# Side-chain substitutions in a minibinder against a bacterial DUF4276 family protein

The site on this bacterial DUF4276 family protein posed a problem of mixed chemistry. Spread over loops, strands and a helix, it set aromatic rings beside charges and hydrogen-bonding groups, so a binder had to cover nonpolar surface without leaving buried polar atoms unpaired.

Target sequence: MTKKSFQELYTGFIFGEGKRDKNFLTALIDLEKFKYHTSKWTFNYSNSSGGSAETILEKCHKESSPYAYDLILCFIDLDKLKEDFPKTWGTKKIEFEKKYENIQIIWQIDNAEDEYKKVLGEIGGKHRLNQEAKKQVDKFINSDFWKRILTPIKNKEKNLDERKKG

Starting minibinder: MKKLSDFYDDPEEKFFFLYNQAMKILRDGDLKKFRAMLAVNPENKELIEEIFRAALEELIKEQQ

The 64-residue starting design met the target mainly through its N-terminal loop and first two helices. Each trial altered the working design, the best so far, and was compared with it; only improvements were carried forward. All structures and binding changes here were computed by a predictive model rather than measured.

## 1. N20->S

The predicted verdict on N20->S was an improved binder. In the binder's first helix, asparagine had rested against target E8, whereas serine touched target L9 and hydrogen-bonded to its backbone. The shorter side chain may have let the helix settle closer: binder E13 and F16 gained contacts, although binder K24 lost its hydrogen bond to target T11. S20 joined the working design.

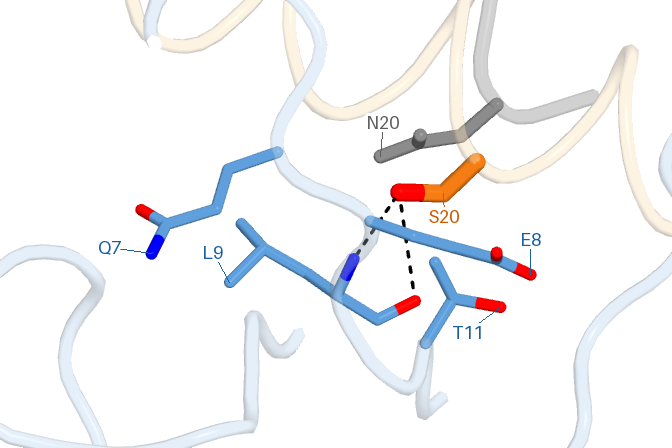
N20->S near target Q7, E8, L9 and T11, with the old side chain gray, the new one orange and target residues blue. Each close-up shows one of several predicted models, with close polar atoms joined by dashes; some don't hold up in repeat predictions, and the text doesn't count them.

## 2. Y8->T and F16->N

Our model estimated that Y8->T with F16->N greatly diminished binding. Y8, in the binder's opening loop, had hydrogen-bonded to target N44, and F16, in the first helix, had lain against target L9 and Y36. The variant could not be placed reliably. Losing two rings probably cost packing, but their effects were not separated.

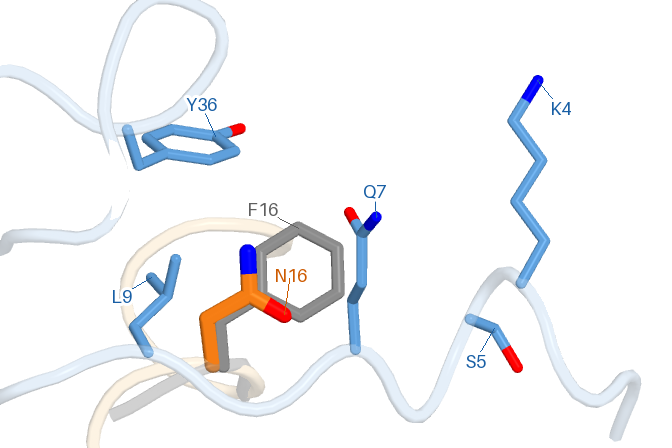
F16->N, overlaid on the earlier pose, near target L9 and Y36.

## 3. Y19->M and N41->F

Predicted binding under Y19->M with N41->F was impaired. The first-helix tyrosine had spanned target F6, Q7 and E8; methionine reached only F6. In the loop after the binder's second helix, phenylalanine touched target Y67 but could not reproduce asparagine's hydrogen bond to it. Either loss could have been responsible.

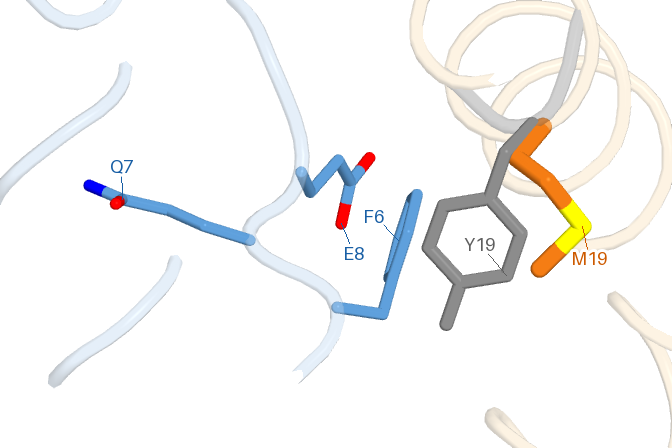
Y19->M near target F6, Q7 and E8.

## 4. M1->Y and Q21->V

Combining M1->Y and Q21->V gave a much poorer predicted binder. The binder's terminal methionine had contacted target K62 and P66, while Q21, in the first helix, had hydrogen-bonded to target T11 and the backbone of A68. Valine's side chain could form neither bond, but with two substitutions and no dependable pose, the cause remained open.

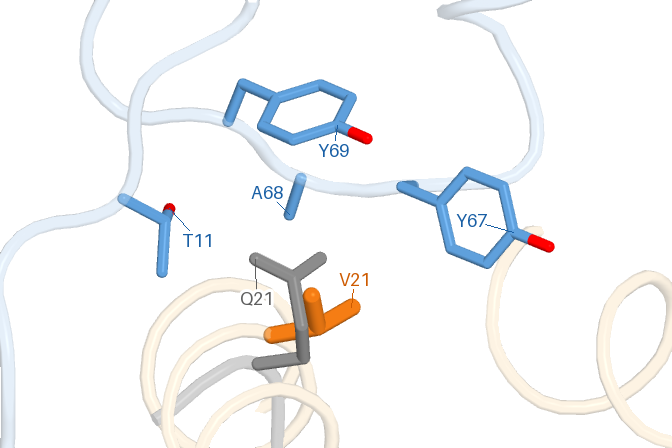
Q21->V, overlaid on the earlier pose, near target T11, Y67 and A68.

## 5. Y19->L

The model estimated that Y19->L alone sharply reduced binding, and it found no convincing placement. Leucine, like methionine earlier, lacked the flat ring and hydroxyl of tyrosine, and perhaps could not cover target F6, Q7 and E8 in the same way.

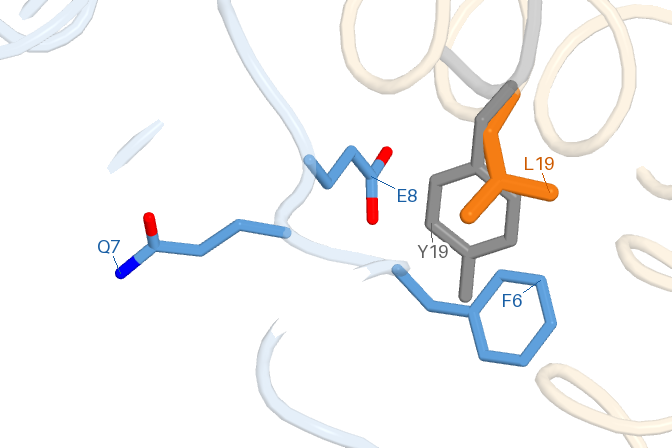
Y19->L, overlaid on the earlier pose, near target F6, Q7 and E8.

## 6. E12->T

Binding under E12->T was predicted to be roughly preserved. Near the start of the first helix, glutamate had hydrogen-bonded to target Y36; threonine made no lasting contact. Binder E13 and F16 also let go of that tyrosine, suggesting that this edge of the interface contributed little. The working design kept E12.

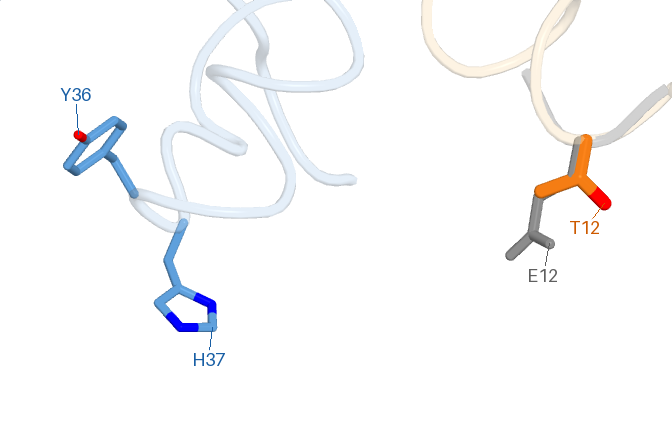
E12->T near target Y36 and H37.

## 7. S20->Y

For S20->Y, the computed verdict was an impaired binder. Tyrosine touched target L9, Y10, T11 and D70 and hydrogen-bonded to D70, but gave up serine's bond to the L9 backbone. The contacts that binder E13 and F16 had gained with serine also disappeared. Despite its wider reach, the bulky ring may have held the helix away.

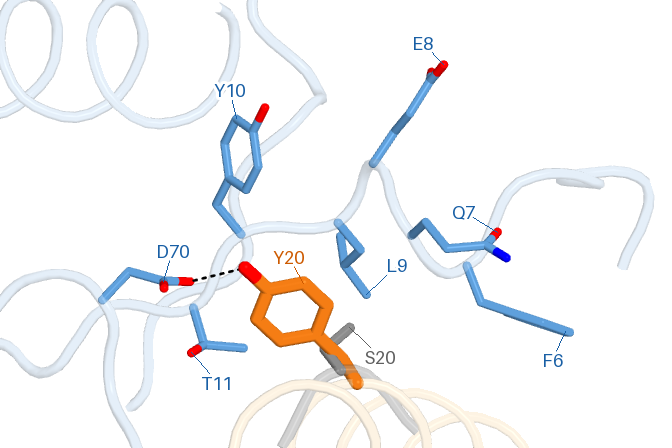
S20->Y near target L9, Y10, T11 and D70.

## 8. Q21->M

Our model estimated that Q21->M weakened binding. Methionine lay against target T11, Y67, A68 and Y69, but lost glutamine's hydrogen bonds to T11 and the A68 backbone. Extra nonpolar contact apparently did not compensate for leaving those polar groups without their partner.

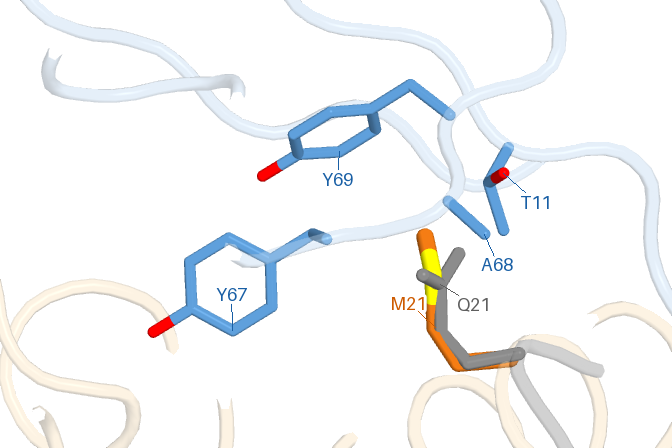
Q21->M near target T11, Y67, A68 and Y69.

## 9. F7->V

Modelled binding was about the same under F7->V. In the binder's opening loop, phenylalanine had touched target F13 and N44; valine retained only N44, while binder F17 gained contact with target T42. The ring seemed dispensable, but valine was not adopted.

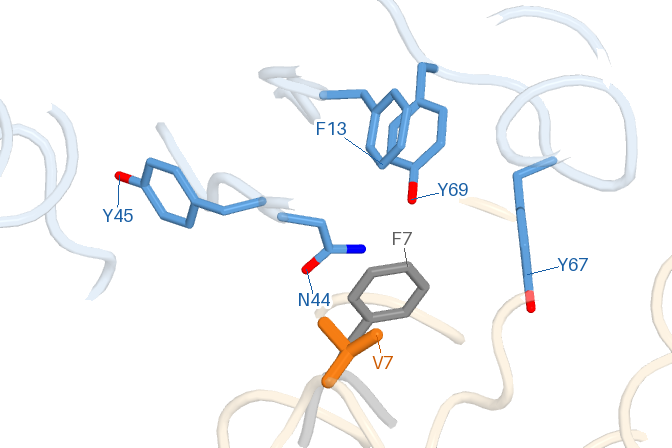
F7->V near target F13 and N44.

## 10. M23->I

M23->I yielded an essentially equivalent predicted binder. Both side chains rested on target E8 from the first helix, so this contact appeared to tolerate either a flexible or a branched nonpolar group. M23 stayed.

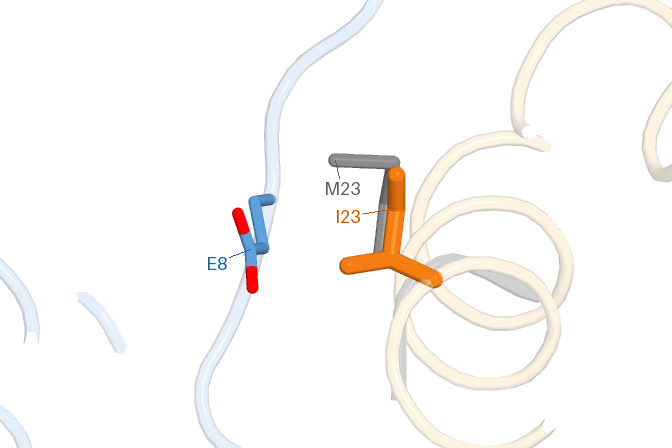
M23->I near target E8.

## 11. E13->M

The model estimated that E13->M scarcely changed binding. This first-helix glutamate had leaned on target Y36 and hydrogen-bonded to target T42, which methionine only grazed. Hydrogen bonds accessible to water often add little, which might explain the tolerance.

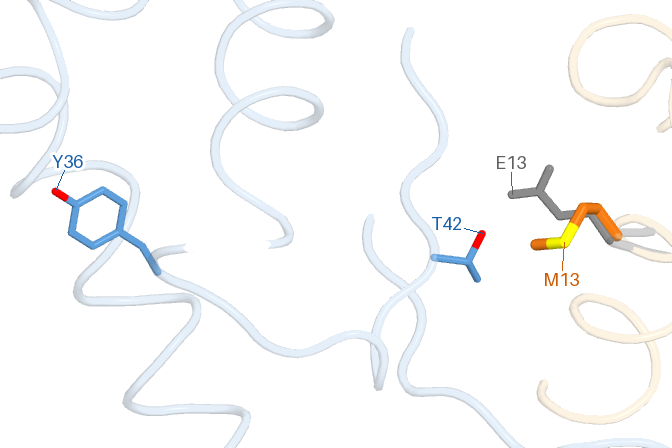
E13->M near target Y36 and T42.

## 12. E13->D

Binding was also expected to be largely preserved under E13->D. Aspartate kept the charge but, being shorter, held no persistent contact with target Y36 or T42. Neither replacement suggested a strong requirement here, and E13 remained.

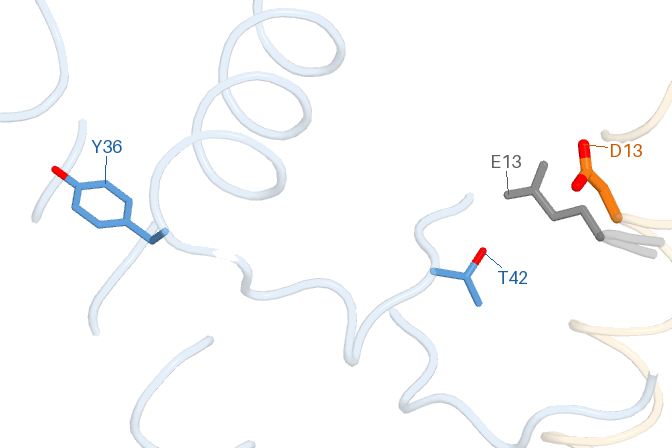
E13->D near target Y36 and T42.

## 13. I25->T

The predicted verdict on I25->T was a severely impaired binder, with no trustworthy pose. Isoleucine in the first helix had packed against target A68. A smaller, more polar side chain may have spoiled that hydrophobic contact or unsettled the binder's own fold.

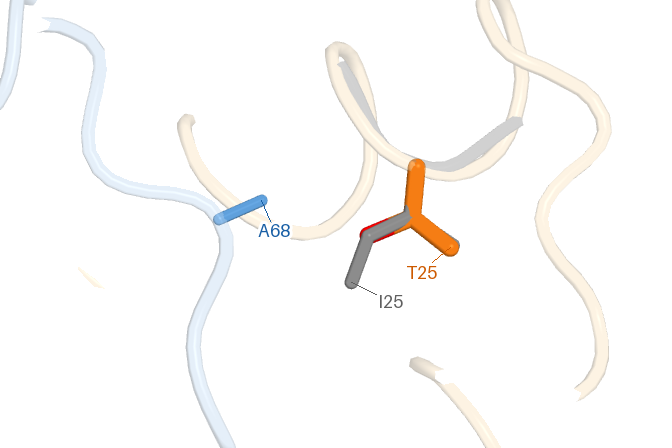
I25->T, overlaid on the earlier pose, near target A68.

## 14. F7->L and L18->I

Our model estimated that F7->L with L18->I boosted binding. Leucine at binder position 7 kept contact with target N44 and exchanged target F13 for Y67, whose ring suited an aliphatic partner. Binder position 18, in the first helix, made no stable target contact before or after, though it could have acted indirectly. Neither substitution was tested alone, and both entered the working design.

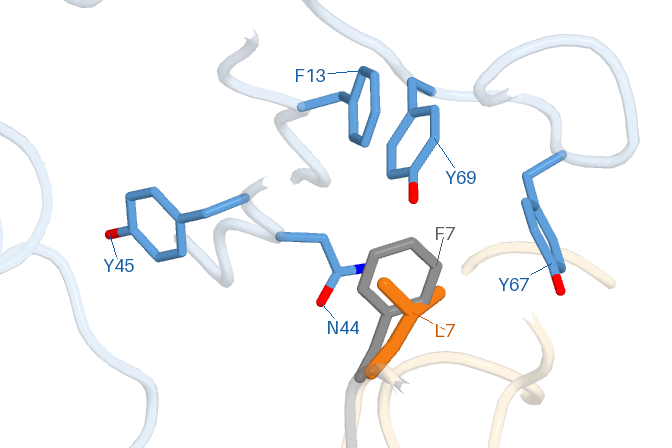
F7->L near target F13, N44 and Y67.

## 15. Y19->F

Predicted binding under Y19->F was greatly impaired, and the pose became uncertain. Only the hydroxyl had been removed, so an aromatic ring alone seemed insufficient beside target F6, Q7 and E8. Tyrosine had shown no hydrogen bond to the target, and its contacts did not explain so large an effect.

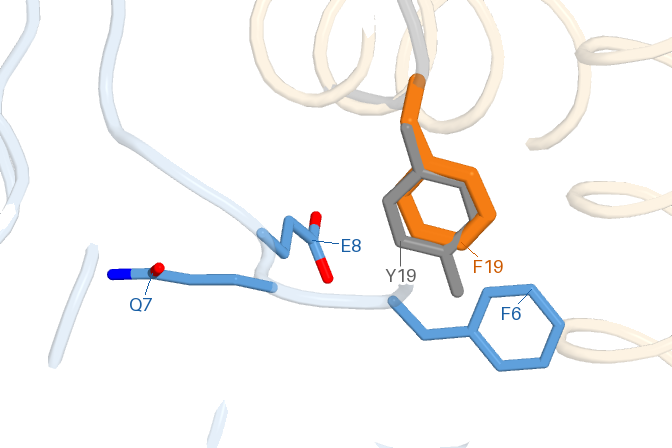
Y19->F, overlaid on the earlier pose, near target F6, Q7 and E8.

## 16. N41->I

N41->I produced a far weaker predicted binder. Asparagine's hydrogen bond to target Y67 vanished, isoleucine found no consistent contact, and binder I25 lost target A68. Together with the earlier phenylalanine variant, this suggested that the loop needed a polar partner for Y67.

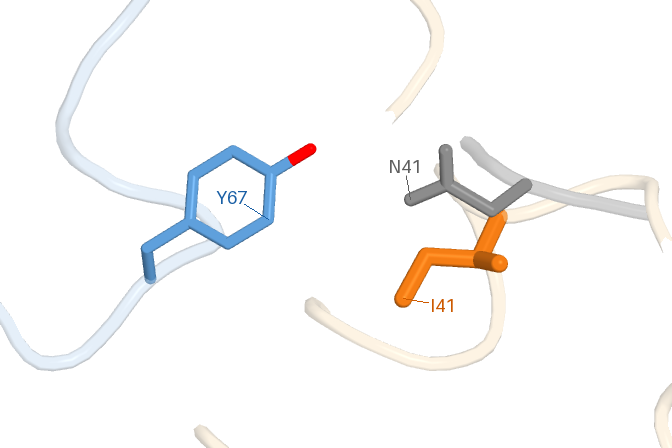
N41->I near target Y67.

## 17. Q21->L

The model estimated that Q21->L strongly diminished binding. Leucine packed against target Y67 and A68 but forfeited the hydrogen bonds to T11 and the A68 backbone, and binder K33 lost its hold on target Y67. Valine, methionine and leucine all lacked glutamine's amide, the likely common cause.

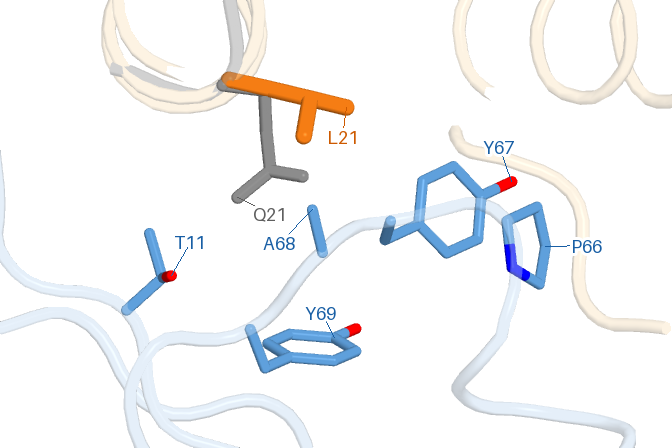
Q21->L near target T11, Y67 and A68.

## 18. F15->E

Binding under F15->E was predicted to improve. The first-helix phenylalanine had touched target M1; glutamate instead formed a salt bridge with target K4 and lay against target F6, which binder I51 now also reached. Charge pairing may have helped position the target's N-terminal segment. E15 was retained.

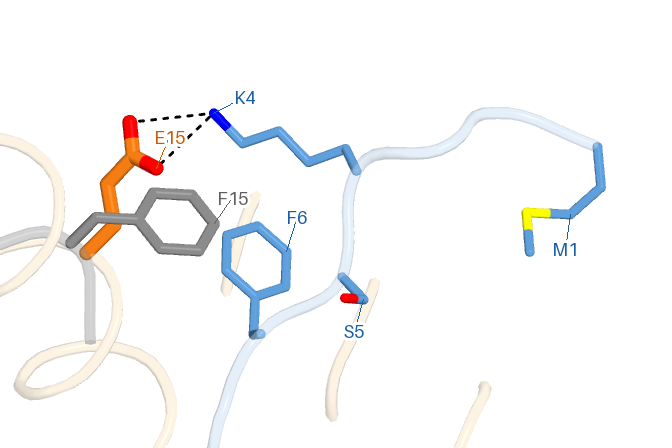
F15->E near target M1, K4 and F6.

## The final design and the preferences of the site

The best design carried F7->L, F15->E, L18->I and N20->S. It was predicted to bind far better than the starting design, with a confidently modelled interface.

Final design: MKKLSDLYDDPEEKEFFIYSQAMKILRDGDLKKFRAMLAVNPENKELIEEIFRAALEELIKEQQ

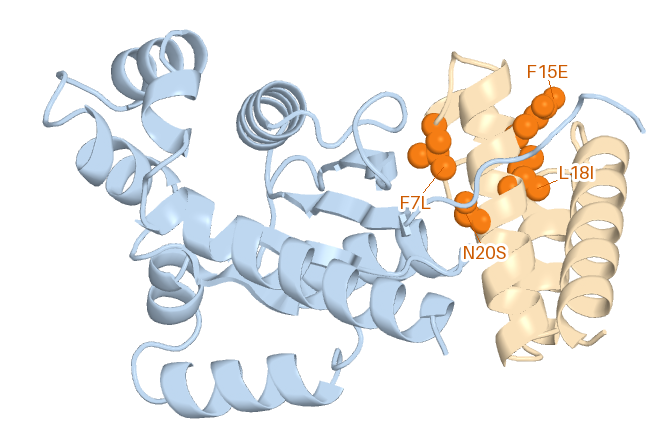
The final complex, with the target pale blue, the binder pale orange and side chains differing from the start as orange spheres.

The predictions favored a first helix bridging two target segments. Along target K4 to L9, they preferred an acidic residue at binder position 15, tyrosine specifically at 19, and a small hydrogen-bonding serine at 20. Around target T11, Y67 and A68, they preferred glutamine at binder position 21 and hydrophobic isoleucine at 25, supported by asparagine at loop position 41. Binder L7 and I18 were favored only as a pair, and the case for keeping binder Y8 and F16 likewise rested on a joint substitution.

Binder positions 12, 13 and 23 tolerated the replacements tried. The changes to avoid, by these predictions, were bulk at binder position 20, loss of the tyrosine at 19, a smaller polar residue at 25, and nonpolar side chains in place of the amides at 21 and 41.